# A nanobody against MazF, side chain by side chain

A glutamate sits between two lysines on a strand of MazF, an endoribonuclease from Staphylococcus aureus. Together with nearby leucines and a charged loop, it forms the surface our nanobody faces.

Here is the target: MIRRGDVYLADLSPVQGSEQGGVRPVVIIQNDTGNKYSPTVIVAAITGRINKAKIPTHVEIEKKKYKLDKDSVILLEQIRTLDKKRLKEKLTYLSDDKMKEVDNALMISLGLNAVAHQKN

And here is the starting nanobody: QVQLQESGGGLVQAGGSLRLSCTTSGFTDDIFAVSWFRQAPGEEREFVGAINLRVGSTYYADSVKGRFTISRDNAKNTFYLQMNSLKTEDTAVYYCAARLTANGRISAYPYWGQGTQVTVSS

The predicted pose of the binder on its target:
């Protein structure tokens, strides 16, 4: 069962044109009603790179806590809708506290809520 | 001293079933997943399926999905690969392996068994 806050590998292949296919970590950000009943999920991409400066749409996740190869960052500006068939291995899930950070970054990314903008 | 040993390979007719075992010892809480790979003669080793030890989920290659099932028996320190509806294309040496991180690339697996031969005849 897919739940909000789960971390999956997602197969982005096939892709169009010059896009490279690949398996990338993603976090499920769709609500659990959608996760249960929709053929699709909404995800945010995860990359193994941490920028020098803090970016308000980025949420850091520690490799040690989540058994990743490298410290990683969730990119709330990199949101995609994927068919569930693109989901591969479920790797882990994020804590409630980490998902609160994700929620704030997502609101900033989408231009929602004045409180989220104040945290810029 | 993480060790894995496969057993249960053999000769089976197409359409048949076979259960492989992967007996483990020396596992620590650091083991992230146990996976099955296979290698046909002259081919590269390919992923078959995995069980994630942290969240209990399973994942399978498309070529075996619906036919193969991974399970574990914690009391026996053993992982199983149940193979049903076998095809001649399933003929290979089957390996179990363990990895320490979410990285599922074959090069990221430090611990491997010796392999067990599965031969599917028509």
């Amino acid at each position: 069962m897919i739940r909000r806050g789960d971390v999956y590998l997602a197969d982005l292949s096939p892709v169009q044109g010059s896009e490279q296919g690949g398996v990338r970590p993603v976090v499920i950000i769709q609500n659990d009603t959608g996760n249960k009943y929709s053929p699709t999920v909404i995800v945010a991409a995860i990359t193994g790179r941490i920028n020098k400066a803090k970016i308000p749409t980025h949420v850091e996740i520690e490799k040690k806590k989540y058994k990743l190869d490298k410290d990683s960052v969730i990119l709330l500006e990199q949101i995609r809708t994927l068919d569930k068939k693109r989901l591969k291995e479920k790797l882990t899930y994020l804590s409630d506290d980490k998902m609160k950070e994700v929620d704030n970054a997502l609101m900033i990314s989408l231009g929602l809520n004045a409180v989220a903008h104040q945290k810029n | 001293q993480v060790q894995l040993q496969e057993s249960g390979g053999g000769l089976v007719q197409a359409g048949g079933s076979l259960r492989l075992s992967c007996t483990t010892s020396g596992f620590t809480d650091d083991i992230f997943a146990v996976s099955w790979f296979r290698q046909a003669p002259g081919e590269e080793r390919e992923f078959v399926g995995a069980i994630n030890l942290r969240v209990g989920s399973t994942y399978y290659a498309d070529s075996v999905k619906g036919r193969f099932t991974i399970s574990r028996d914690n009391a026996k320190n053993t992982f199983y690969l149940q193979m049903n509806s076998l095809k001649t294309e399933d003929t290979a040496v089957y390996y179990c392996a363990a990895r320490l991180t979410a990285n599922g690339r074959i090069s990221a697996y430090p611990y491997w068994g010796q392999g067990t031969q599965v031969t599917v005849s028509s």

Every structure and outcome here is computed, with nothing measured in a laboratory. Numbering runs sequentially along each chain and follows no antibody scheme.

That glutamate is the target's Glu89, and it begins in a salt bridge with the nanobody's Arg99. Throughout, substituted residues belong to the nanobody's binding loops, CDR1 to CDR3, and their contact partners belong to MazF. Each variant is built from and compared with the reference, the best design so far.

## The charged loop and the strand backbone

We begin with Arg54 to Lys and Tyr59 to Asn, both in CDR2, and the variant ranks far lower. In the reference, Arg54 lies against Lys67 despite their like charges, while Tyr59 hydrogen-bonds to Lys88 and rests against it and Glu89. The variant has no reliable placement, so we cannot say what replaces those contacts.

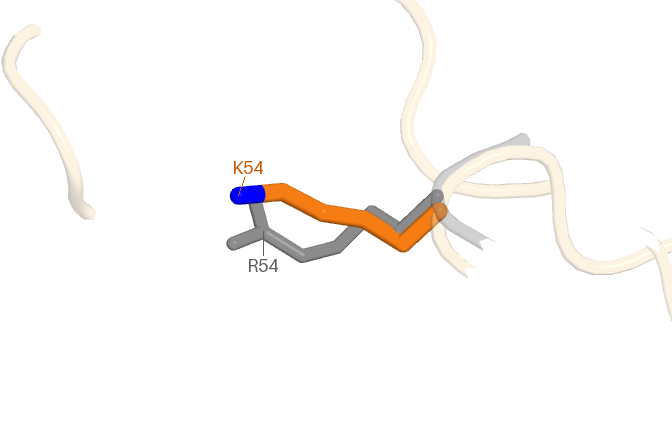
Arg54 to Lys, old binder overlaid on the new pose, with the old side chain gray, the new orange, and no target residue (blue in other close-ups) near enough to draw. Dashes in these pictures mark polar contacts in a single prediction; only those that persist from model to model count as bonds in the text.

With Leu100 to Lys and Asn103 to Ser in CDR3, predicted binding is much weaker. Leu100 only grazes Lys67, and Asn103 hydrogen-bonds to Asp69. A new lysine near Lys67 could be repelled, though the resulting arrangement is uncertain.

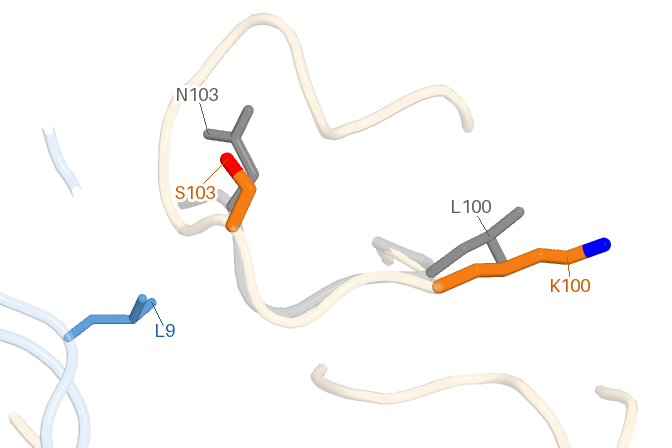
Asn103 to Ser and Leu100 to Lys, overlaid, with target Leu9.

Combining Phe32 to Val, Arg54 to Trp, Tyr59 to Lys and Ala102 to Tyr is predicted to impair binding severely. Phe32 and Ala102 both touch Lys67 and Leu91 in the reference. All three loops change and no clear docking emerges, so the cause stays open.

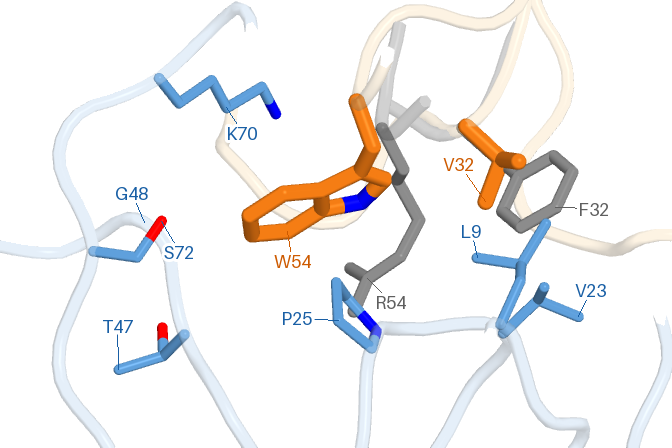
Arg54 to Trp and Phe32 to Val, overlaid, with target residues including Leu9, Val23 and Pro25.

Next come Asn52 to Val and Ser57 to Trp, which rank far lower. Both original residues hydrogen-bond to the target's backbone, Asn52 at Lys90 and Leu91, Ser57 at Lys90. The new geometry is unresolved, but valine's side chain cannot hydrogen-bond, and tryptophan may be too bulky here.

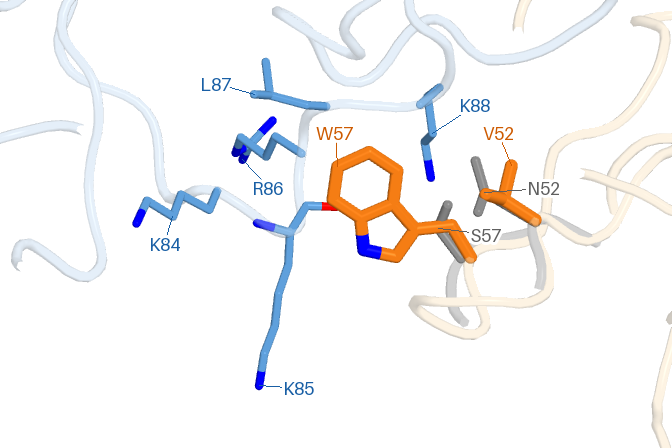
Ser57 to Trp and Asn52 to Val, overlaid, with target Lys84 through Lys88.

A variant with Asp30 to Tyr, Arg54 to Gln, Arg99 to Lys and Ala102 to Ile is predicted to bind far more weakly. It removes the charge that pairs Asp30 with Lys67 and shortens the salt-bridge partner of Glu89. Either might matter, but without a trustworthy complex we cannot single out a substitution.

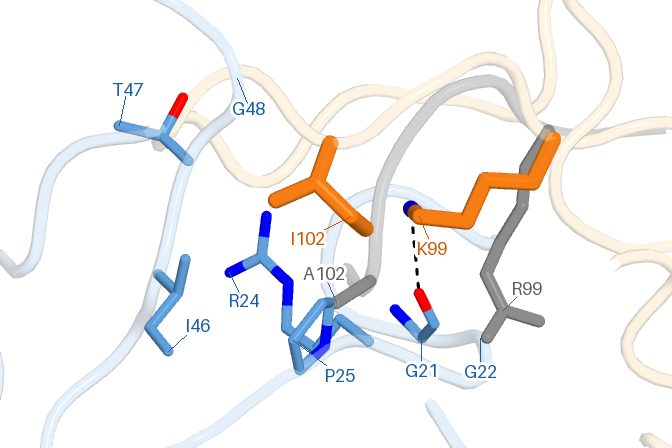
Ala102 to Ile and Arg99 to Lys, overlaid, with target residues including Arg24, Pro25 and Ile46.

Phe32 to Leu, Asn52 to Gly, Thr101 to Gly and Asn103 to Ser together rank much lower. The glycines remove side chains that bond to the strand backbone and to Asp69. They may also loosen their loops, and the nanobody finds no definite position.

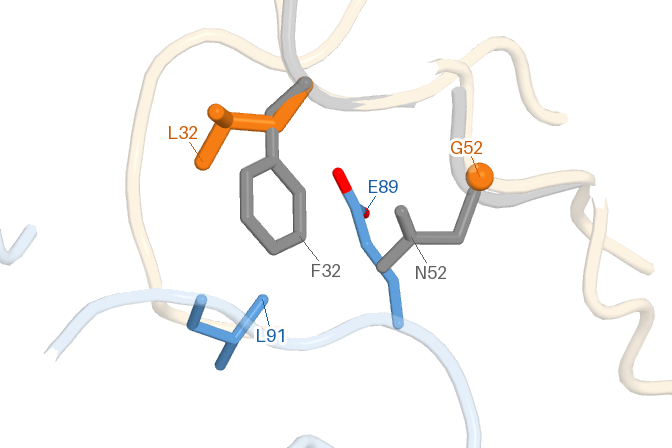
Phe32 to Leu and Asn52 to Gly, overlaid, with target Glu89 and Leu91.

## Around the target's Leu9 and Lys67

Still working from the starting design, we take Asn103 to Ser and Gly104 to Val, and the variant ranks slightly higher. Serine gives up the hydrogen bond to Asp69 and only brushes it. Valine reaches Leu9, where glycine has no steady contact, so a nonpolar gain may outweigh a polar loss. Both substitutions enter the reference.

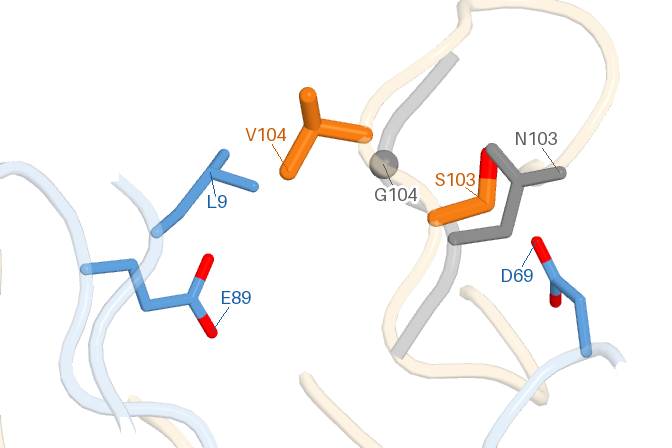
Asn103 to Ser and Gly104 to Val, with target Leu9, Asp69 and Glu89.

Arg54 to Met with Ser103 to Lys makes predicted binding much weaker. In this reference, Arg54 also hydrogen-bonds to the backbone of Lys65, a role methionine cannot fill. Lysine at 103 might in principle pair with Asp69, but no dependable structure supports that.

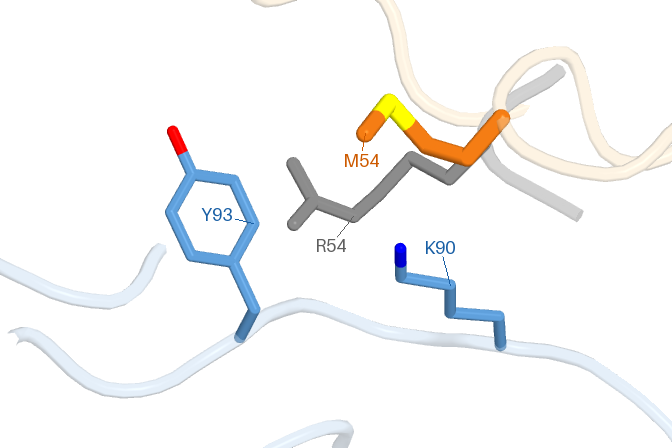
Arg54 to Met, overlaid, with target Lys90 and Tyr93.

With Val55 to Ile and Ala102 to Tyr, the design ranks lower. Position 55 keeps Lys90 but trades Thr92 and Tyr93 for Leu91. Tyr102 spreads across Leu9, Pro25, Asp69, Lys70 and Leu91, without alanine's backbone bond to Lys67. Meanwhile Phe32 leaves Lys67, and Asn52 loses its bond to Lys90. The added bulk may displace the neighboring loops.

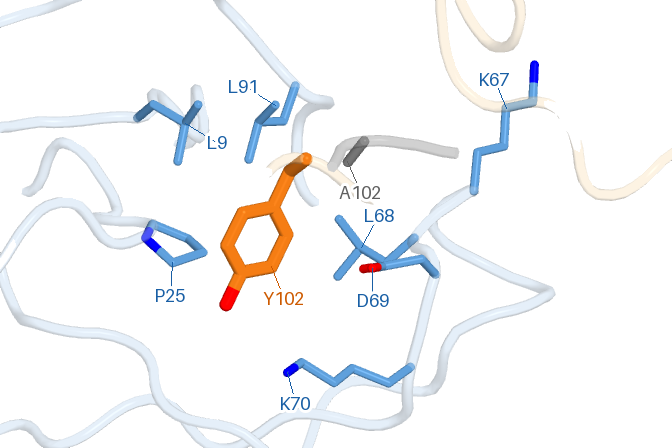
Ala102 to Tyr, with target residues including Leu9, Pro25, Asp69 and Leu91.

Arg54 to Leu and Thr101 to Lys are predicted to impair binding greatly. They replace the groups that hydrogen-bond to the Lys65 backbone and to Asp69. Those losses could explain the result, although the new contacts cannot be read reliably.

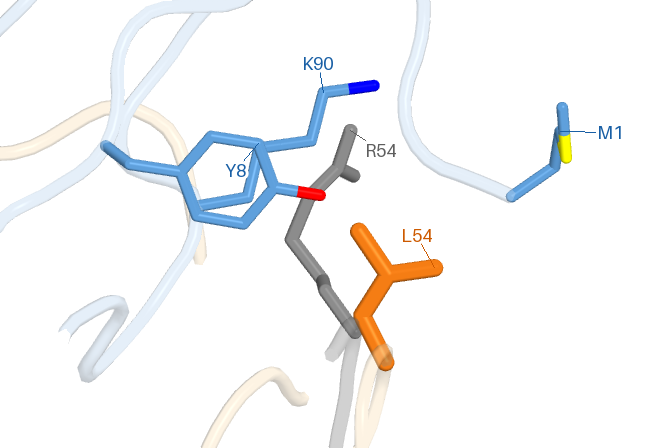
Arg54 to Leu, overlaid, with target Met1, Tyr8 and Lys90.

Now take Ile31 to Phe and Asn52 to Phe: this variant ranks far lower. Ile31 scarcely meets Lys67, whereas Asn52 bonds to Glu89 and to the backbone of Lys90 and Leu91. The docking is unsettled, plausibly because a phenyl ring cannot supply those bonds.

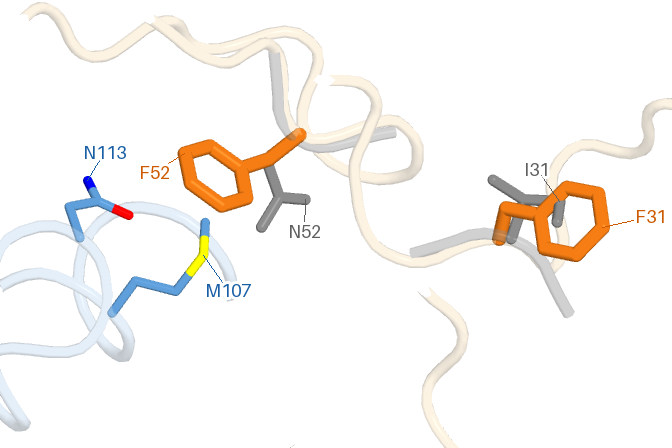
Asn52 to Phe and Ile31 to Phe, overlaid, with target Met107 and Asn113.

## CDR3 and the nonpolar face of the strands

For Phe32 to Leu, Asn52 to Ala, Leu100 to Lys and Val104 to Leu, predicted binding is far weaker. The ring against Lys67 and Leu91 goes, as does the amide that bonds to the strand. With no convincing complex, several causes remain possible.

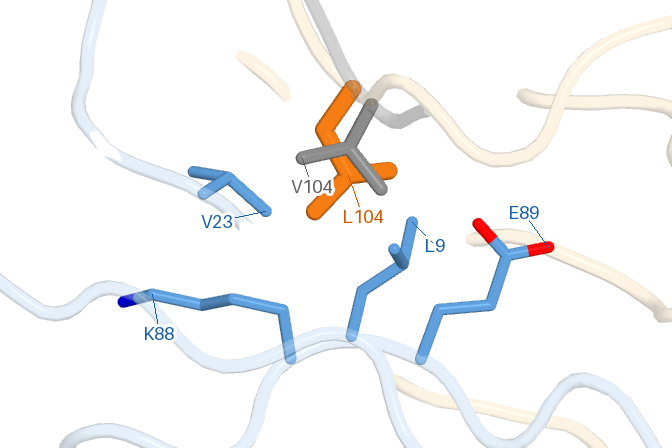
Val104 to Leu, overlaid, with target Leu9, Val23, Lys88 and Glu89.

Leu100 to Lys and Val104 to Leu, as a pair, rank far lower. The reference has Leu100 skimming Lys67 and Val104 against Leu9. Placement becomes uncertain even with the nanobody's Phe32 and Asn52 intact, so this pair is enough to cause the drop.

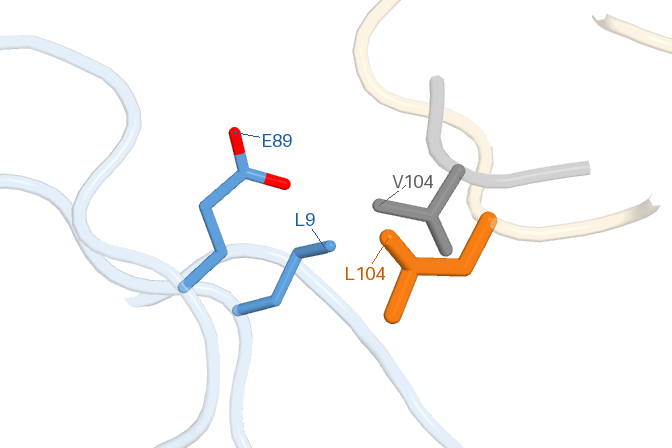
Val104 to Leu, with target Leu9 and Glu89.

Tyr59 to Asn, Thr101 to Gly, Ala102 to Ile and Val104 to Leu are together predicted to improve binding slightly. Asn59 makes only faint contact with Lys88 and Glu89, and Gly101 gives up the bond to Asp69. But Ile102, while losing the backbone bond to Lys67, keeps Leu91 and adds Leu9, Pro25 and Asp69. Leu104 extends beyond Leu9 to Val23 and Lys88, and Phe32 shifts from Leu91 to Leu68 and Asp69.

Broader nonpolar coverage probably pays for the losses, and all four substitutions enter the reference. Since Leu104 is accommodated here, suspicion for the preceding result falls more on Lys100.

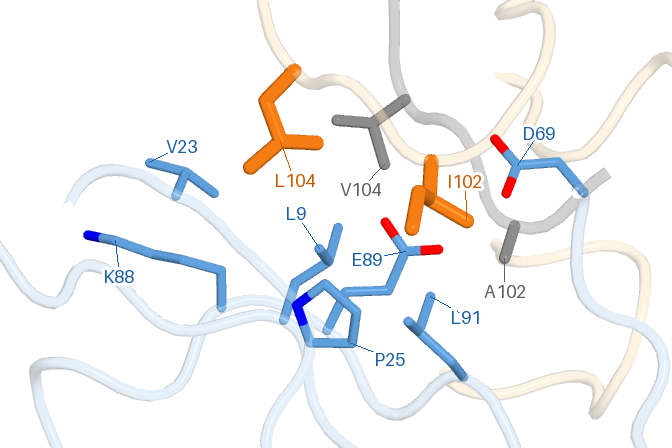
Ala102 to Ile and Val104 to Leu, with target residues including Leu9, Val23, Pro25 and Leu91.

## The charged rim and the patch beside it

Phe32 to Arg, Asn52 to Lys, Arg54 to Tyr and Ile102 to Lys give a variant that ranks much lower. Positive charges replace the ring against Leu68, the amide bonded to Glu89 and the isoleucine on the nonpolar patch. Its position is doubtful, but burying charge at a lysine-rich site is likely to be costly.

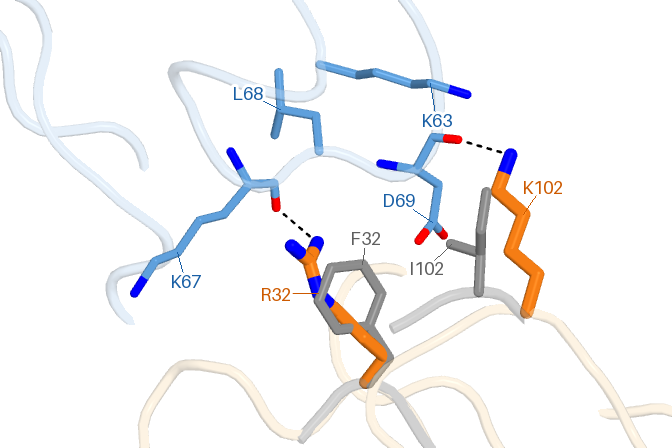
Ile102 to Lys and Phe32 to Arg, overlaid, with target Lys63, Lys67, Leu68 and Asp69.

With Arg54 to Lys and Arg105 to Glu, the nanobody is predicted to bind more tightly. Lys54 leans on Lys67 as arginine does, and neither residue at 105 holds a steady contact. Elsewhere, Asn59 settles against Glu89 and Ile102 gains a backbone hydrogen bond to Asp69. The substituted residues' own contacts don't explain the gain, though less positive charge may suit this surface. Both are carried forward.

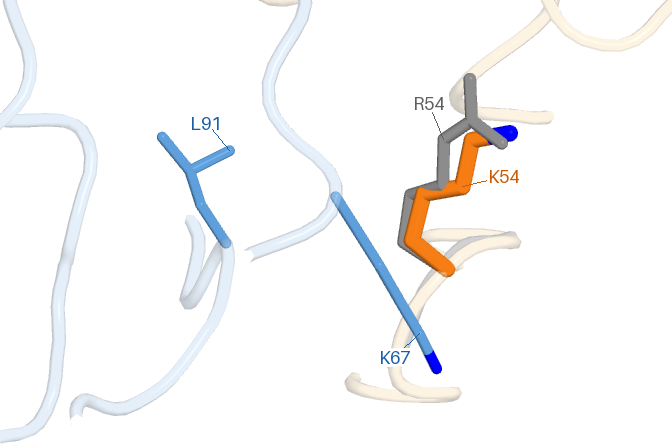
Arg54 to Lys, with target Lys67 and Leu91.

Lys54 to Arg, Asn59 to Tyr, Leu100 to Lys and Ile102 to Ala make predicted binding far weaker. Alanine lacks isoleucine's reach toward Leu9 and Pro25, and lysine replaces a leucine with no lasting target contact. The modelled complex is too uncertain to separate the effects.

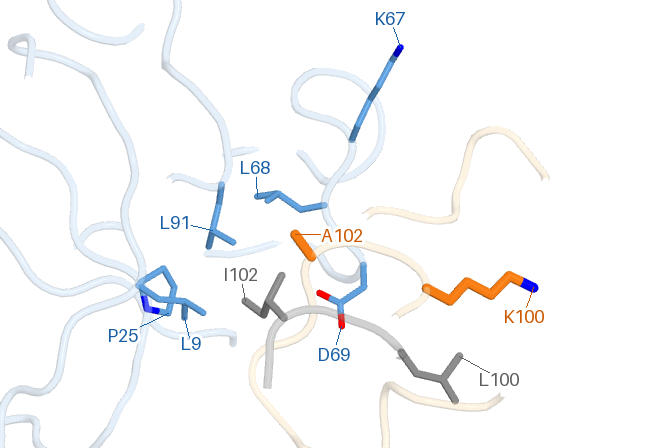
Ile102 to Ala and Leu100 to Lys, with target residues including Leu9, Pro25, Lys67 and Leu91.

The variant carrying Ala33 to Lys and Gly101 to Ile ranks far lower. Ala33 has no stable target partner and Gly101 just brushes Asp69, so lost contacts explain little. Larger side chains may distort the loops, but there is no reliable structure to check.

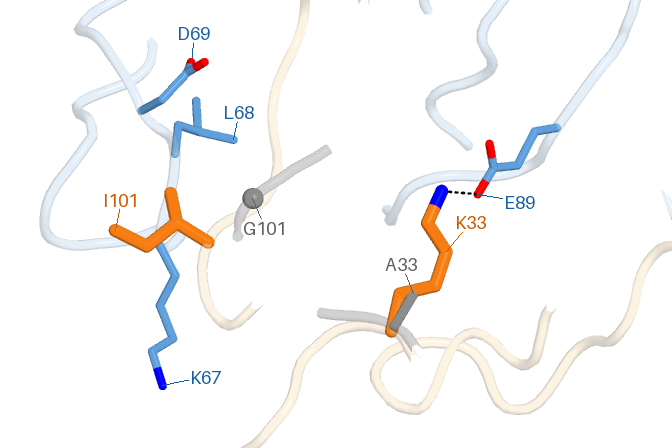
Gly101 to Ile and Ala33 to Lys, overlaid, with target Lys67, Leu68, Asp69 and Glu89.

Asn59 to Tyr with Ile102 to Ala is predicted to bind much more weakly. Tyr59 meets Lys88 and Glu89, as asparagine does. Ala102 keeps Leu91 and the backbone bond to Asp69 but lets go of Leu9 and Pro25. Leu104 loses Val23, and Phe32 moves from Leu68 and Asp69 back to Leu91, while Val55 and Ser57 gain contact with Lys90. Uncovering the nonpolar patch is the likeliest cause, although position 59 may contribute. The reference stands.

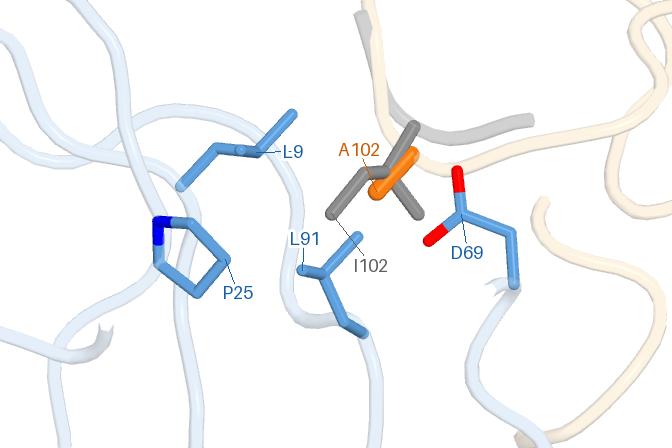
Ile102 to Ala, with target Leu9, Pro25, Asp69 and Leu91.

## The interface as a whole

The best design is the one reached with Arg54 to Lys and Arg105 to Glu, which also carries Asn59, Gly101, Ile102, Ser103 and Leu104. It ranks far higher than the start, and its interface is predicted with moderate confidence.

Its sequence is: QVQLQESGGGLVQAGGSLRLSCTTSGFTDDIFAVSWFRQAPGEEREFVGAINLKVGSTNYADSVKGRFTISRDNAKNTFYLQMNSLKTEDTAVYYCAARLGISLEISAYPYWGQGTQVTVSS

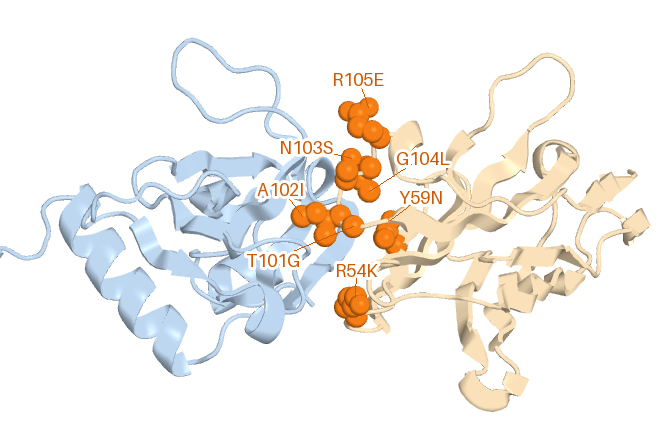
The final complex, with MazF pale blue, the nanobody pale orange and side chains that differ from the start as orange spheres.

So what does MazF want from a binder? The predictions favor branched, nonpolar side chains in CDR3, with Ile102 and Leu104 covering the target's Leu9, Val23, Pro25 and Leu91. They also favor small neighbors at 101 and 103, and Lys54 paired with Glu105. These substitutions arrive in groups, so the evidence supports the combinations.

Around that patch, the favored design keeps polar partners for the strand: Arg99 and Asn52 engage the target's Glu89, Ser57 bonds to the Lys90 backbone, and Asn59 rests on Lys88 and Glu89. The nanobody's Val55 covers Leu91, its aromatic Phe32 meets Leu68 and Asp69, and its Lys54 lies along Lys67.

The predictions argue against replacing Asn52 or Phe32, adding lysine at positions 100 to 103, or placing tyrosine at 102. Every variant with one of those changes ranks lower, though none tests it alone. What they favor is a well-covered nonpolar patch, intact polar anchors and restraint with positive charge.